Designing an antibody Fv against a Cupriavidus RNA-binding protein

The binder covers a mostly helical surface, bordered by loops, on an RNA-binding protein from Cupriavidus. Lysines and arginines share this surface with a nonpolar patch of proline and phenylalanine and a stretch of acidic residues.

The target sequence, which may be one domain of the protein, is: MSRLMLTNVDPDATDDDIHAFLRKYGLPDSNILEHLEGDGSRPSVVLTYDDVDAETLHKFAERIHHMFWRGRELVADVMHDRFA

The starting Fv is: VH: EVQLQQSGPELVQPGASVKISCKTSGYTFTDYLVHWVKQSHGKSLEWIGGIDPDSGKASYKQSFKDKATLTVDKSSSTAYMELNSLTSEDSAVYYCATGGLAYWGQGTLVTVSA VL: DILLTQSPAILSVSPGERVSFSCRASQSVSSLLHWFQQRINGSPRLLIEYATKLQSGIPSRFSGSGSGTDFTLTINSVESEDIADYYCQQQYSEPYTFGSGTKLEIK

Co-folded model of the target and the binder:
């Protein structure tokens, strides 16, 4: 199980919009997609992948990190299981 | 049904340019990159580049940066590749592909007459 | 550029036999290795993505294994319709690259 965190996501993007963007760059749909609460200035989502290994997910994060999507520059990072 | 329909075969003279079209249907055009692949006589498959149809941003294999130009037309869901300054080494079948390379066009034969 | 070395160049087997295709990468490509079939005069056809994931509509006699640098495509029981060229392809790092292919012949 590996988790990808996307920060600075367009708050109007739907879960389907997020998955479609990730599929475009080679990532399958996540098993779980969770929105993180914050002050609303930098919306975040956490995507949980049950069957994508960490090395592969790191490569995907590297691929999309700093991409502009829906007018915002994405920050992408891989988390490990001890994140709560 | 996802379909990628490419323009027909081209017979051209050295030094000319050709623009190959790849009309897509059956999926949301902006959901996937469009990739272009060259297959020389024999069995070599060579990635030329890819384009994000939403932004229009393209990336290229270095050897193709001065040879190929990738563009899209979102209104017609069509991707294009222009090859310039053609030589006999450019004679090949050219494919467009999308959906993470799950969907391929039928190929466009380009023949550069010597 | 990441070199993908496929071996052997030609496999010749009888119908019903098990056959394996080898693809070795010059550096790790993690699980970002895909397998394609190309029949004569046809476009490439995706068989396996992410080293092991069988594409929808591909017969279950096809399977893939491996990660990192060493990958295998297997046909458990070869059928005459499997006569084709087989290519591996990495999408780990641009430029994306293909192997030189292995031709499958049926005796």
């Amino acid at each position: 199980m590996s988790r990808l965190m996307l920060t600075n996501v367009d708050p109007d993007a739907t879960d389907d919009d997020i998955h479609a963007f990730l599929r475009k760059y080679g990532l399958p749909d996540s098993n779980i997609l969770e929105h993180l609460e914050g002050d609303g200035s930098r919306p975040s989502v956490v995507l949980t992948y049950d069957d994508v290994d960490a090395e592969t997910l790191h490569k995907f994060a590297e691929r999309i990190h700093h991409m502009f999507w829906r007018g915002r520059e994405l920050v992408a990072d891989v988390m490990h299981d001890r994140f709560a | 049904e996802v379909q990628l329909q490419q323009s027909g075969p081209e017979l051209v003279q050295p030094g000319a340019s050709v623009k190959i079209s790849c009309k897509t249907s059956g999926y949301t055009f902006t959901d996937y990159l469009v990739h272009w692949v060259k297959q020389s006589h024999g069995k070599s498959l060579e990635w030329i580049g890819g384009i994000d149809p939403d932004s229009g941003k393209a990336s290229y294999k270095q050897s193709f940066k001065d040879k190929a130009t990738l563009t899209v037309d979102k209104s017609s869901s069509t991707a294009y590749m222009e090859l310039n300054s053609l030589t006999s080494e450019d004679s090949a079948v050219y494919y467009c592909a999308t959906g993470g390379l799950a969907y391929w066009g039928q190929g466009t034969l380009v023949t550069v007459s010597a | 550029d990441i070199l993908l070395t496929q071996s052997p160049a030609i496999l010749s087997v009888s119908p019903g036999e098990r056959v394996s295709f080898s693809c070795r990468a010059s550096q790790s490509v993690s699980s970002l290795l895909h397998w394609f079939q190309q029949r004569i005069n046809g476009s490439p056809r995706l068989l396996i993505e992410y080293a092991t994931k069988l594409q929808s509509g591909i017969p279950s006699r096809f399977s893939g294994s491996g990660s990192g640098t060493d990958f295998t495509l297997t046909i458990n029981s070869v059928e005459s319709e499997d006569i084709a060229d087989y290519y591996c392809q990495q999408q780990y790092s641009e430029p994306y690259t293909f192997g030189s292919g292995t031709k499958l012949e049926i005796k």

Numbering runs sequentially along each chain. Binder residues are marked VH or VL, and unmarked residues belong to the target. At the start, VH meets Arg23, Lys24 and Tyr25, while VL covers Gly26, Pro28 and the region from Asp51 to Arg63. All structures and effects here are computed predictions, and real binding may differ. Each variant is compared with its parent sequence, the best design up to that point.

1. For the binder carrying VH D54E/VL L32S, predicted association is strongly disfavored relative to the parent sequence. VH Glu54 gains a salt bridge to Lys24, but VL Ser32 only grazes Thr56, where leucine rests against Thr56, Lys59 and Phe60. The binder shifts, and VL Ser28 loses its hydrogen bond to Glu55. Lost nonpolar contact may outweigh the new charge pair, though the changes are not tested separately.

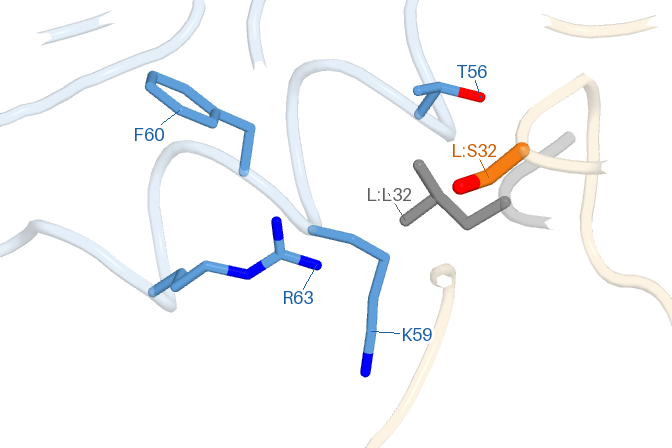
VL L32S beside Thr56, Lys59, Phe60 and Arg63, with the old side chain gray, the new one orange and target residues blue. In every panel, a dashed line is a polar contact in that particular model; a bond that most other predictions lack is treated as absent in the text.

2. VH D52S lowers predicted affinity. In CDR-H2, the aspartate forms a salt bridge with Lys24 and a hydrogen bond with Tyr25. Serine is shorter and uncharged, and it ends up against Phe68 in a different binding arrangement. The aspartate therefore seems to help position VH.

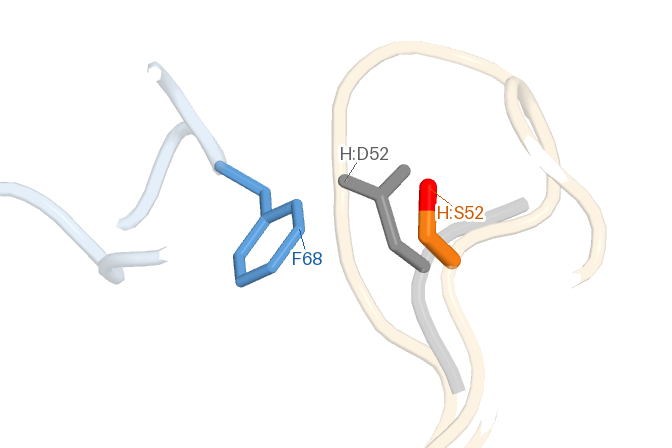
VH D52S near Phe68, with the parent superimposed on the variant's pose.

3. If the binder is given VL S30F, it is expected to bind far worse. The CDR-L1 serine lies against Glu55 and Thr56 and hydrogen-bonds to the latter. Phenylalanine has no hydroxyl and may be too bulky here, but the variant cannot be placed reliably, so its contacts are unknown.

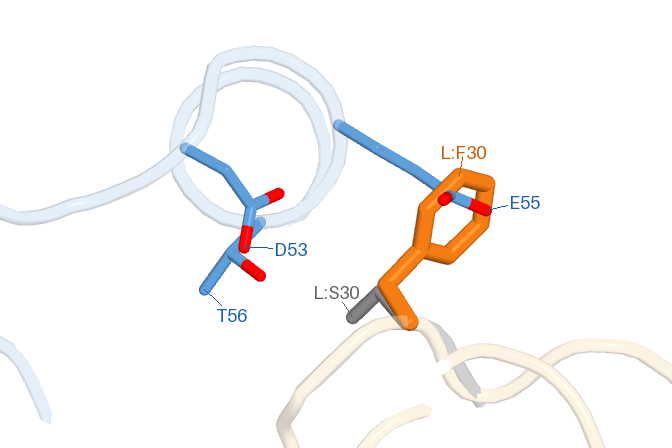
VL S30F superimposed on the parent's pose, near Asp53, Glu55 and Thr56.

4. In the modelled complex, the VL Y96A variant binds much less favorably than the parent sequence. This CDR-L3 tyrosine only brushes Arg63, and alanine makes no consistent contact. Yet the binder moves, separating VH Tyr32 from Arg23, and VL Ser28 and VL Ser30 from Glu55. The ring may support the binding loops, since its direct contact hardly explains the loss.

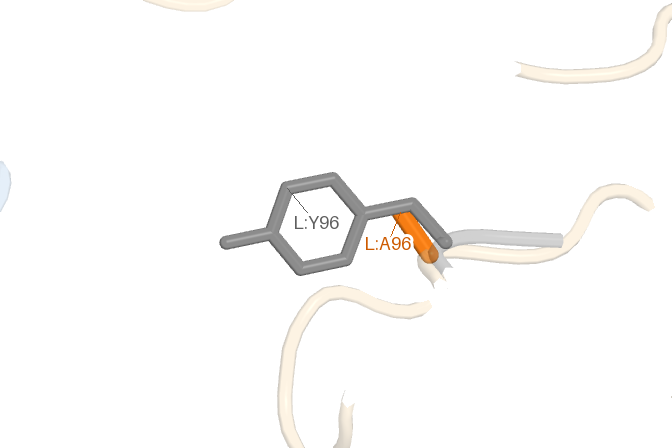
VL Y96A, with the parent superimposed on the variant's pose and no target residue near enough to draw.

5. With VL S31D, computed association is strongly disfavored. The serine hydrogen-bonds to Asp53 and, through its backbone, to Thr56. No dependable arrangement emerges for the variant. A plausible cause is repulsion between the new carboxylate and Asp53, with Asp51 also nearby.

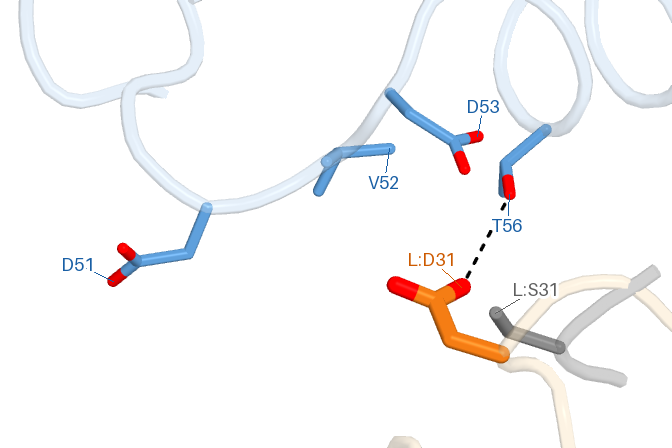
VL S31D with Asp51, Val52, Asp53 and Thr56.

6. VL Y50L raises predicted affinity and enters the parent sequence. In CDR-L2, leucine keeps the tyrosine's contact with Pro28 and Phe60 while giving up a hydrogen bond to the Gly26 backbone. VL Lys53 gains one to the Asp51 backbone. A smaller hydrophobic side chain may suit this patch and let the loop settle closer.

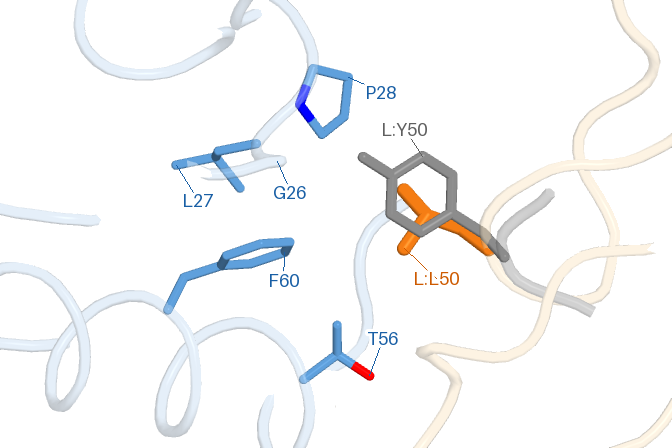
VL Y50L with Gly26, Leu27, Pro28, Thr56 and Phe60.

7. Given VL S31G/L32N, the binder is expected to bind far worse than the new parent sequence. Glycine loses the serine's bonds to Asp53 and Thr56, while asparagine leaves the leucine's site on Thr56, Lys59 and Phe60 and merely skims Val75. As the binder shifts, VL Ser28, VL Ser30 and VL Lys53 also lose contacts. Added flexibility, lost hydrophobicity or both could be responsible.

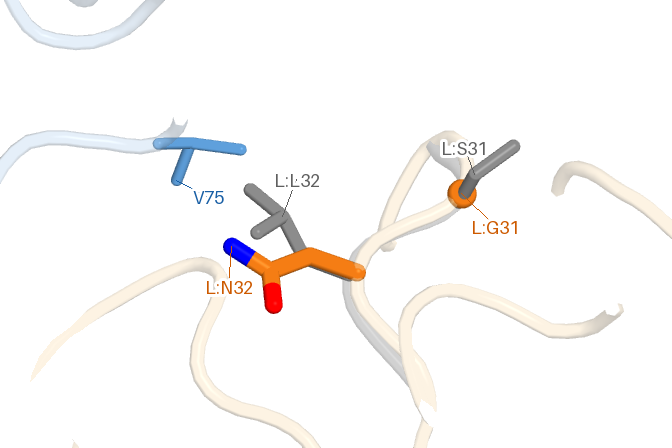
VL S31G/L32N near Val75, with the parent superimposed on the variant's pose.

8. In the modelled complex, the VL S30T variant binds about as favorably as the parent sequence, which is retained. Threonine preserves the hydroxyl, the hydrogen bond to Thr56 and the fit against Glu55 and Thr56. The bond from VL Ser28 to Glu55 disappears at no evident net cost.

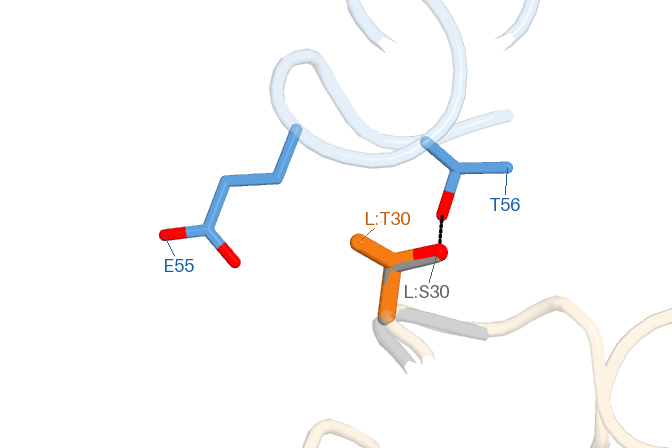
VL S30T with Glu55 and Thr56.

9. For the binder carrying VH T30Y/D52R, predicted association is strongly disfavored. Both original residues engage Lys24, VH Thr30 through its backbone and VH Asp52 through its charge. The variant has no trustworthy placement. Arginine could repel Lys24, but the bulky tyrosine may contribute too.

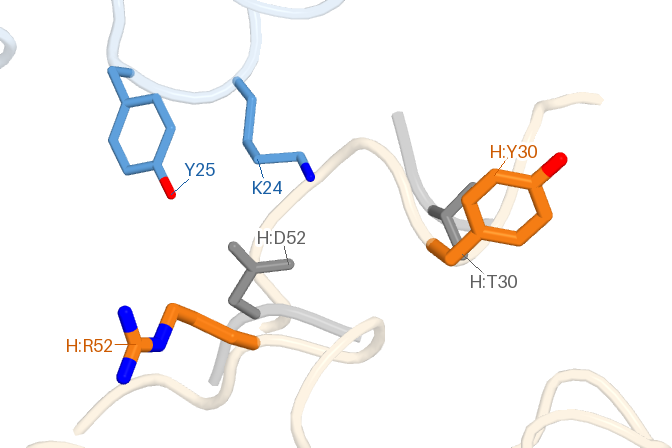
VH T30Y/D52R superimposed on the parent's pose, near Lys24 and Tyr25.

10. VL S31N sharply lowers predicted affinity. Serine fits against Thr56 and bonds to it and Asp53, whereas asparagine leaves the binder's position uncertain. Because asparagine is neutral, charge repulsion cannot explain both this result and VL S31D. Limited room is a likelier shared cause.

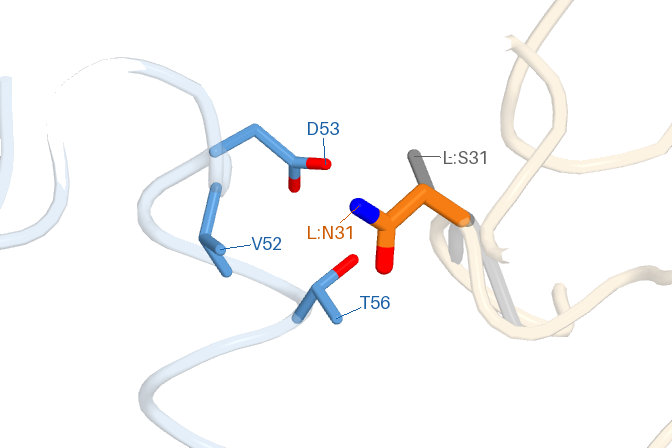
VL S31N superimposed on the parent's pose, near Val52, Asp53 and Thr56.

11. If the binder is given VL S30T/L32I, it is expected to bind better, and both changes carry forward. Threonine retains the contacts with Glu55 and Thr56, and isoleucine those with Thr56, Lys59 and Phe60. Hydrogen bonds from VL Ser28 to Glu55 and from VL Lys53 to the Asp51 backbone are lost. Since VL S30T alone is neutral, the gain points to isoleucine, by itself or together with threonine. Its branching may fit the helix better, though the contacts do not show why.

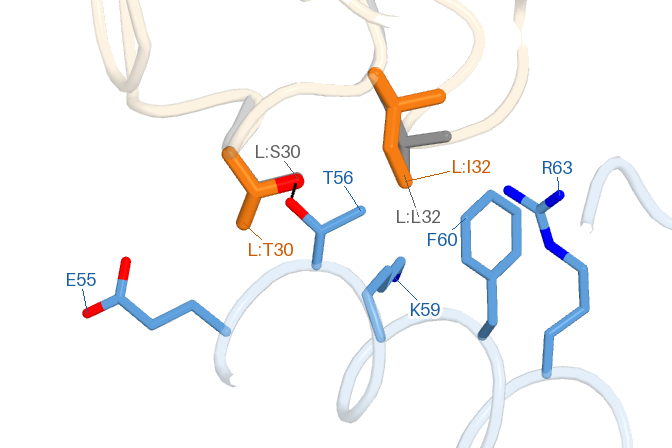
VL S30T/L32I with Glu55, Thr56, Lys59, Phe60 and Arg63.

12. In the computed complex, the VH D31W/Y32W variant binds less favorably than the parent sequence. VH Trp31 leans on Ala20, which the aspartate scarcely reaches, and VL Glu49 gains a salt bridge to Arg23. However, VH Trp32 lies against Arg23 without the tyrosine's hydrogen bond, and VH Asp52 loses its bond to Tyr25. The larger rings apparently do not repay these polar losses.

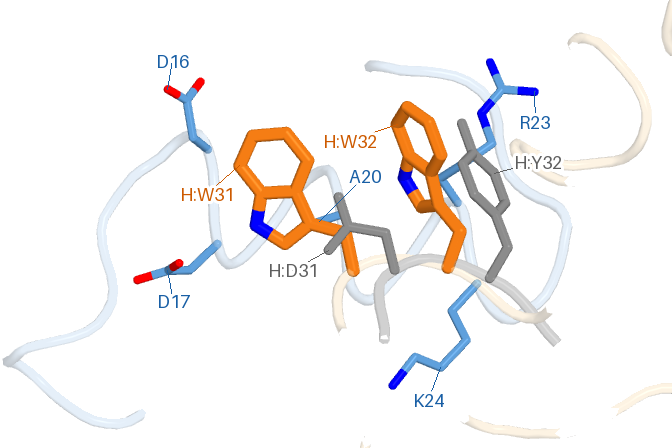
VH D31W/Y32W with Asp16, Asp17, Ala20, Arg23 and Lys24.

13. With VL L50E, predicted association is strongly disfavored. Leucine covers Pro28 and Phe60, while glutamate makes only glancing contact with them and Gly26. VL Thr30 loses its hold on Thr56 and VH Tyr32 its hydrogen bond to Arg23, although VH Leu33 regains contact with Tyr25. A patch that accepts tyrosine and leucine probably offers a carboxylate little in exchange for shedding water.

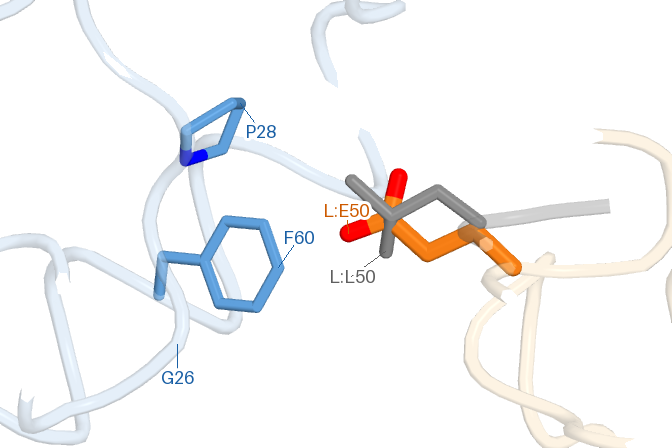
VL L50E with Gly26, Pro28 and Phe60.

14. VH L33F raises predicted affinity and joins the parent sequence. In the parent, this CDR-H1 leucine rests only on Lys24, whereas phenylalanine spans Lys24 and Tyr25. VH Asp52 loses its close fit to Lys24 and its bond to Tyr25 but keeps the salt bridge. The broader aromatic surface seems to more than compensate.

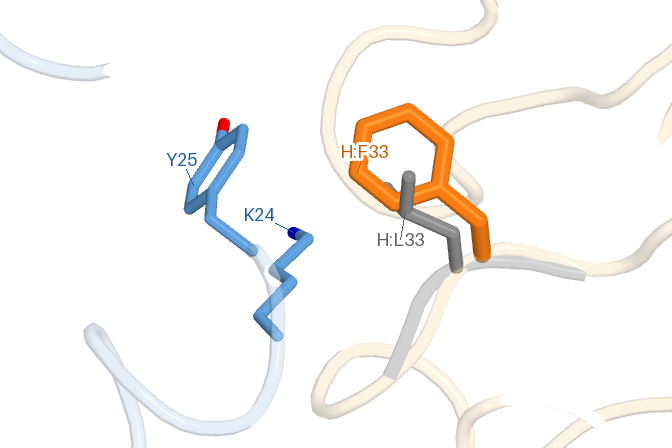
VH L33F with Lys24 and Tyr25.

15. Given VL Y92F, the binder is expected to bind about the same, so tyrosine stays. Either ring lies along Lys59, and the hydrogen bond to Arg63 comes from the binder's backbone. The tyrosine hydroxyl thus appears dispensable.

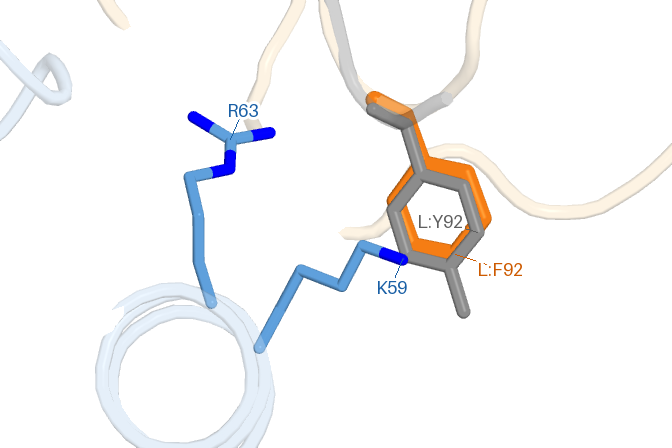
VL Y92F with Lys59 and Arg63.

16. In the modelled complex, the VH F33W variant binds about as favorably as the parent sequence, and phenylalanine is kept. Tryptophan covers the same Lys24 and Tyr25, suggesting that a single ring already uses the available surface.

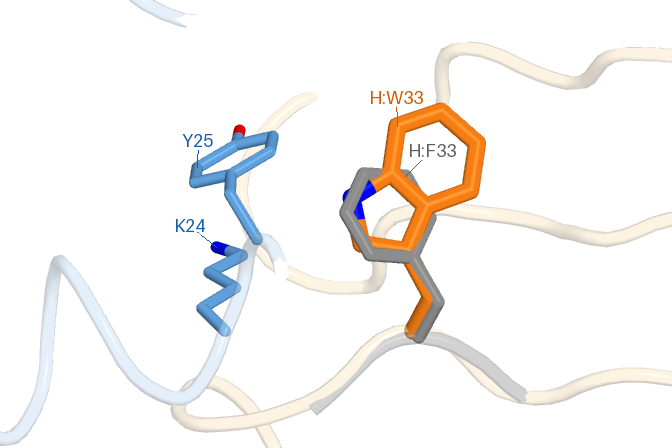
VH F33W with Lys24 and Tyr25.

17. For the binder carrying VH F33S/VL Q91R, predicted association is strongly disfavored. Serine removes the ring that covers Lys24 and Tyr25, and arginine adds positive charge where the backbone of VL Gln91 bonds to Arg63. Either could be harmful, and with no reliable structure or separate variants their effects cannot be told apart.

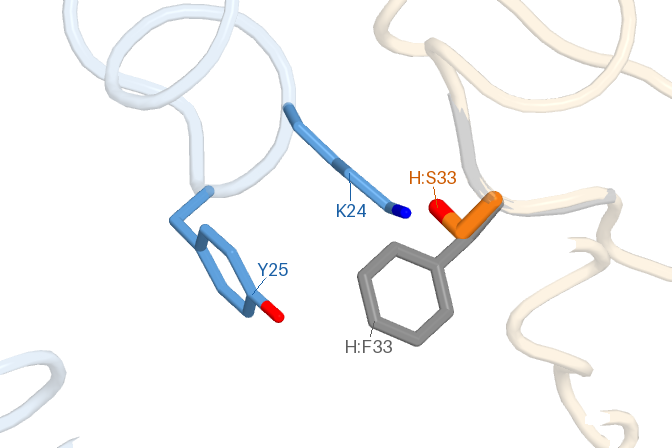
VH F33S superimposed on the parent's pose, near Lys24 and Tyr25.

The best design overall is variant 14, which combines VH L33F with VL S30T/L32I/Y50L. It has a confidently modelled interface and is predicted to bind far better than the starting Fv.

Its sequence is: VH: EVQLQQSGPELVQPGASVKISCKTSGYTFTDYFVHWVKQSHGKSLEWIGGIDPDSGKASYKQSFKDKATLTVDKSSSTAYMELNSLTSEDSAVYYCATGGLAYWGQGTLVTVSA VL: DILLTQSPAILSVSPGERVSFSCRASQSVTSILHWFQQRINGSPRLLIELATKLQSGIPSRFSGSGSGTDFTLTINSVESEDIADYYCQQQYSEPYTFGSGTKLEIK

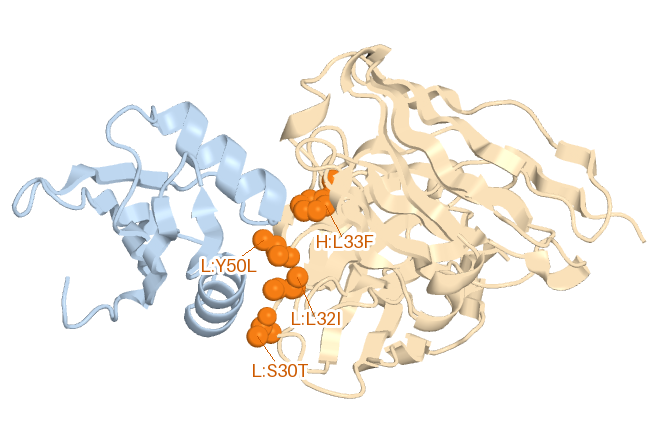
The whole final complex, with the target pale blue, the binder pale orange and side chains that differ from the start as orange spheres.

The predictions favor branched aliphatic side chains around Phe60: isoleucine at VL 32, against Thr56 and Lys59, and leucine at VL 50, against Pro28. Beside Asp53, Glu55 and Thr56 they favor small hydroxyl residues, with serine or threonine at VL 30 and serine at VL 31. Lys24 and Tyr25 are best met by phenylalanine or tryptophan at VH 33, with aspartate at VH 52 pairing with the lysine. Tyrosine or phenylalanine serves at VL 92, and tyrosine is worth keeping at VL 96 despite its slight direct contact.

The predictions argue against a bulky ring at VL 30, larger residues at VL 31, negative charge at VL 50 and loss of the acid at VH 52. Polar residues at VL 32, paired tryptophans at VH 31 and 32, serine at VH 33 and arginine at VL 91 also look unfavorable, though that evidence comes only from combined changes.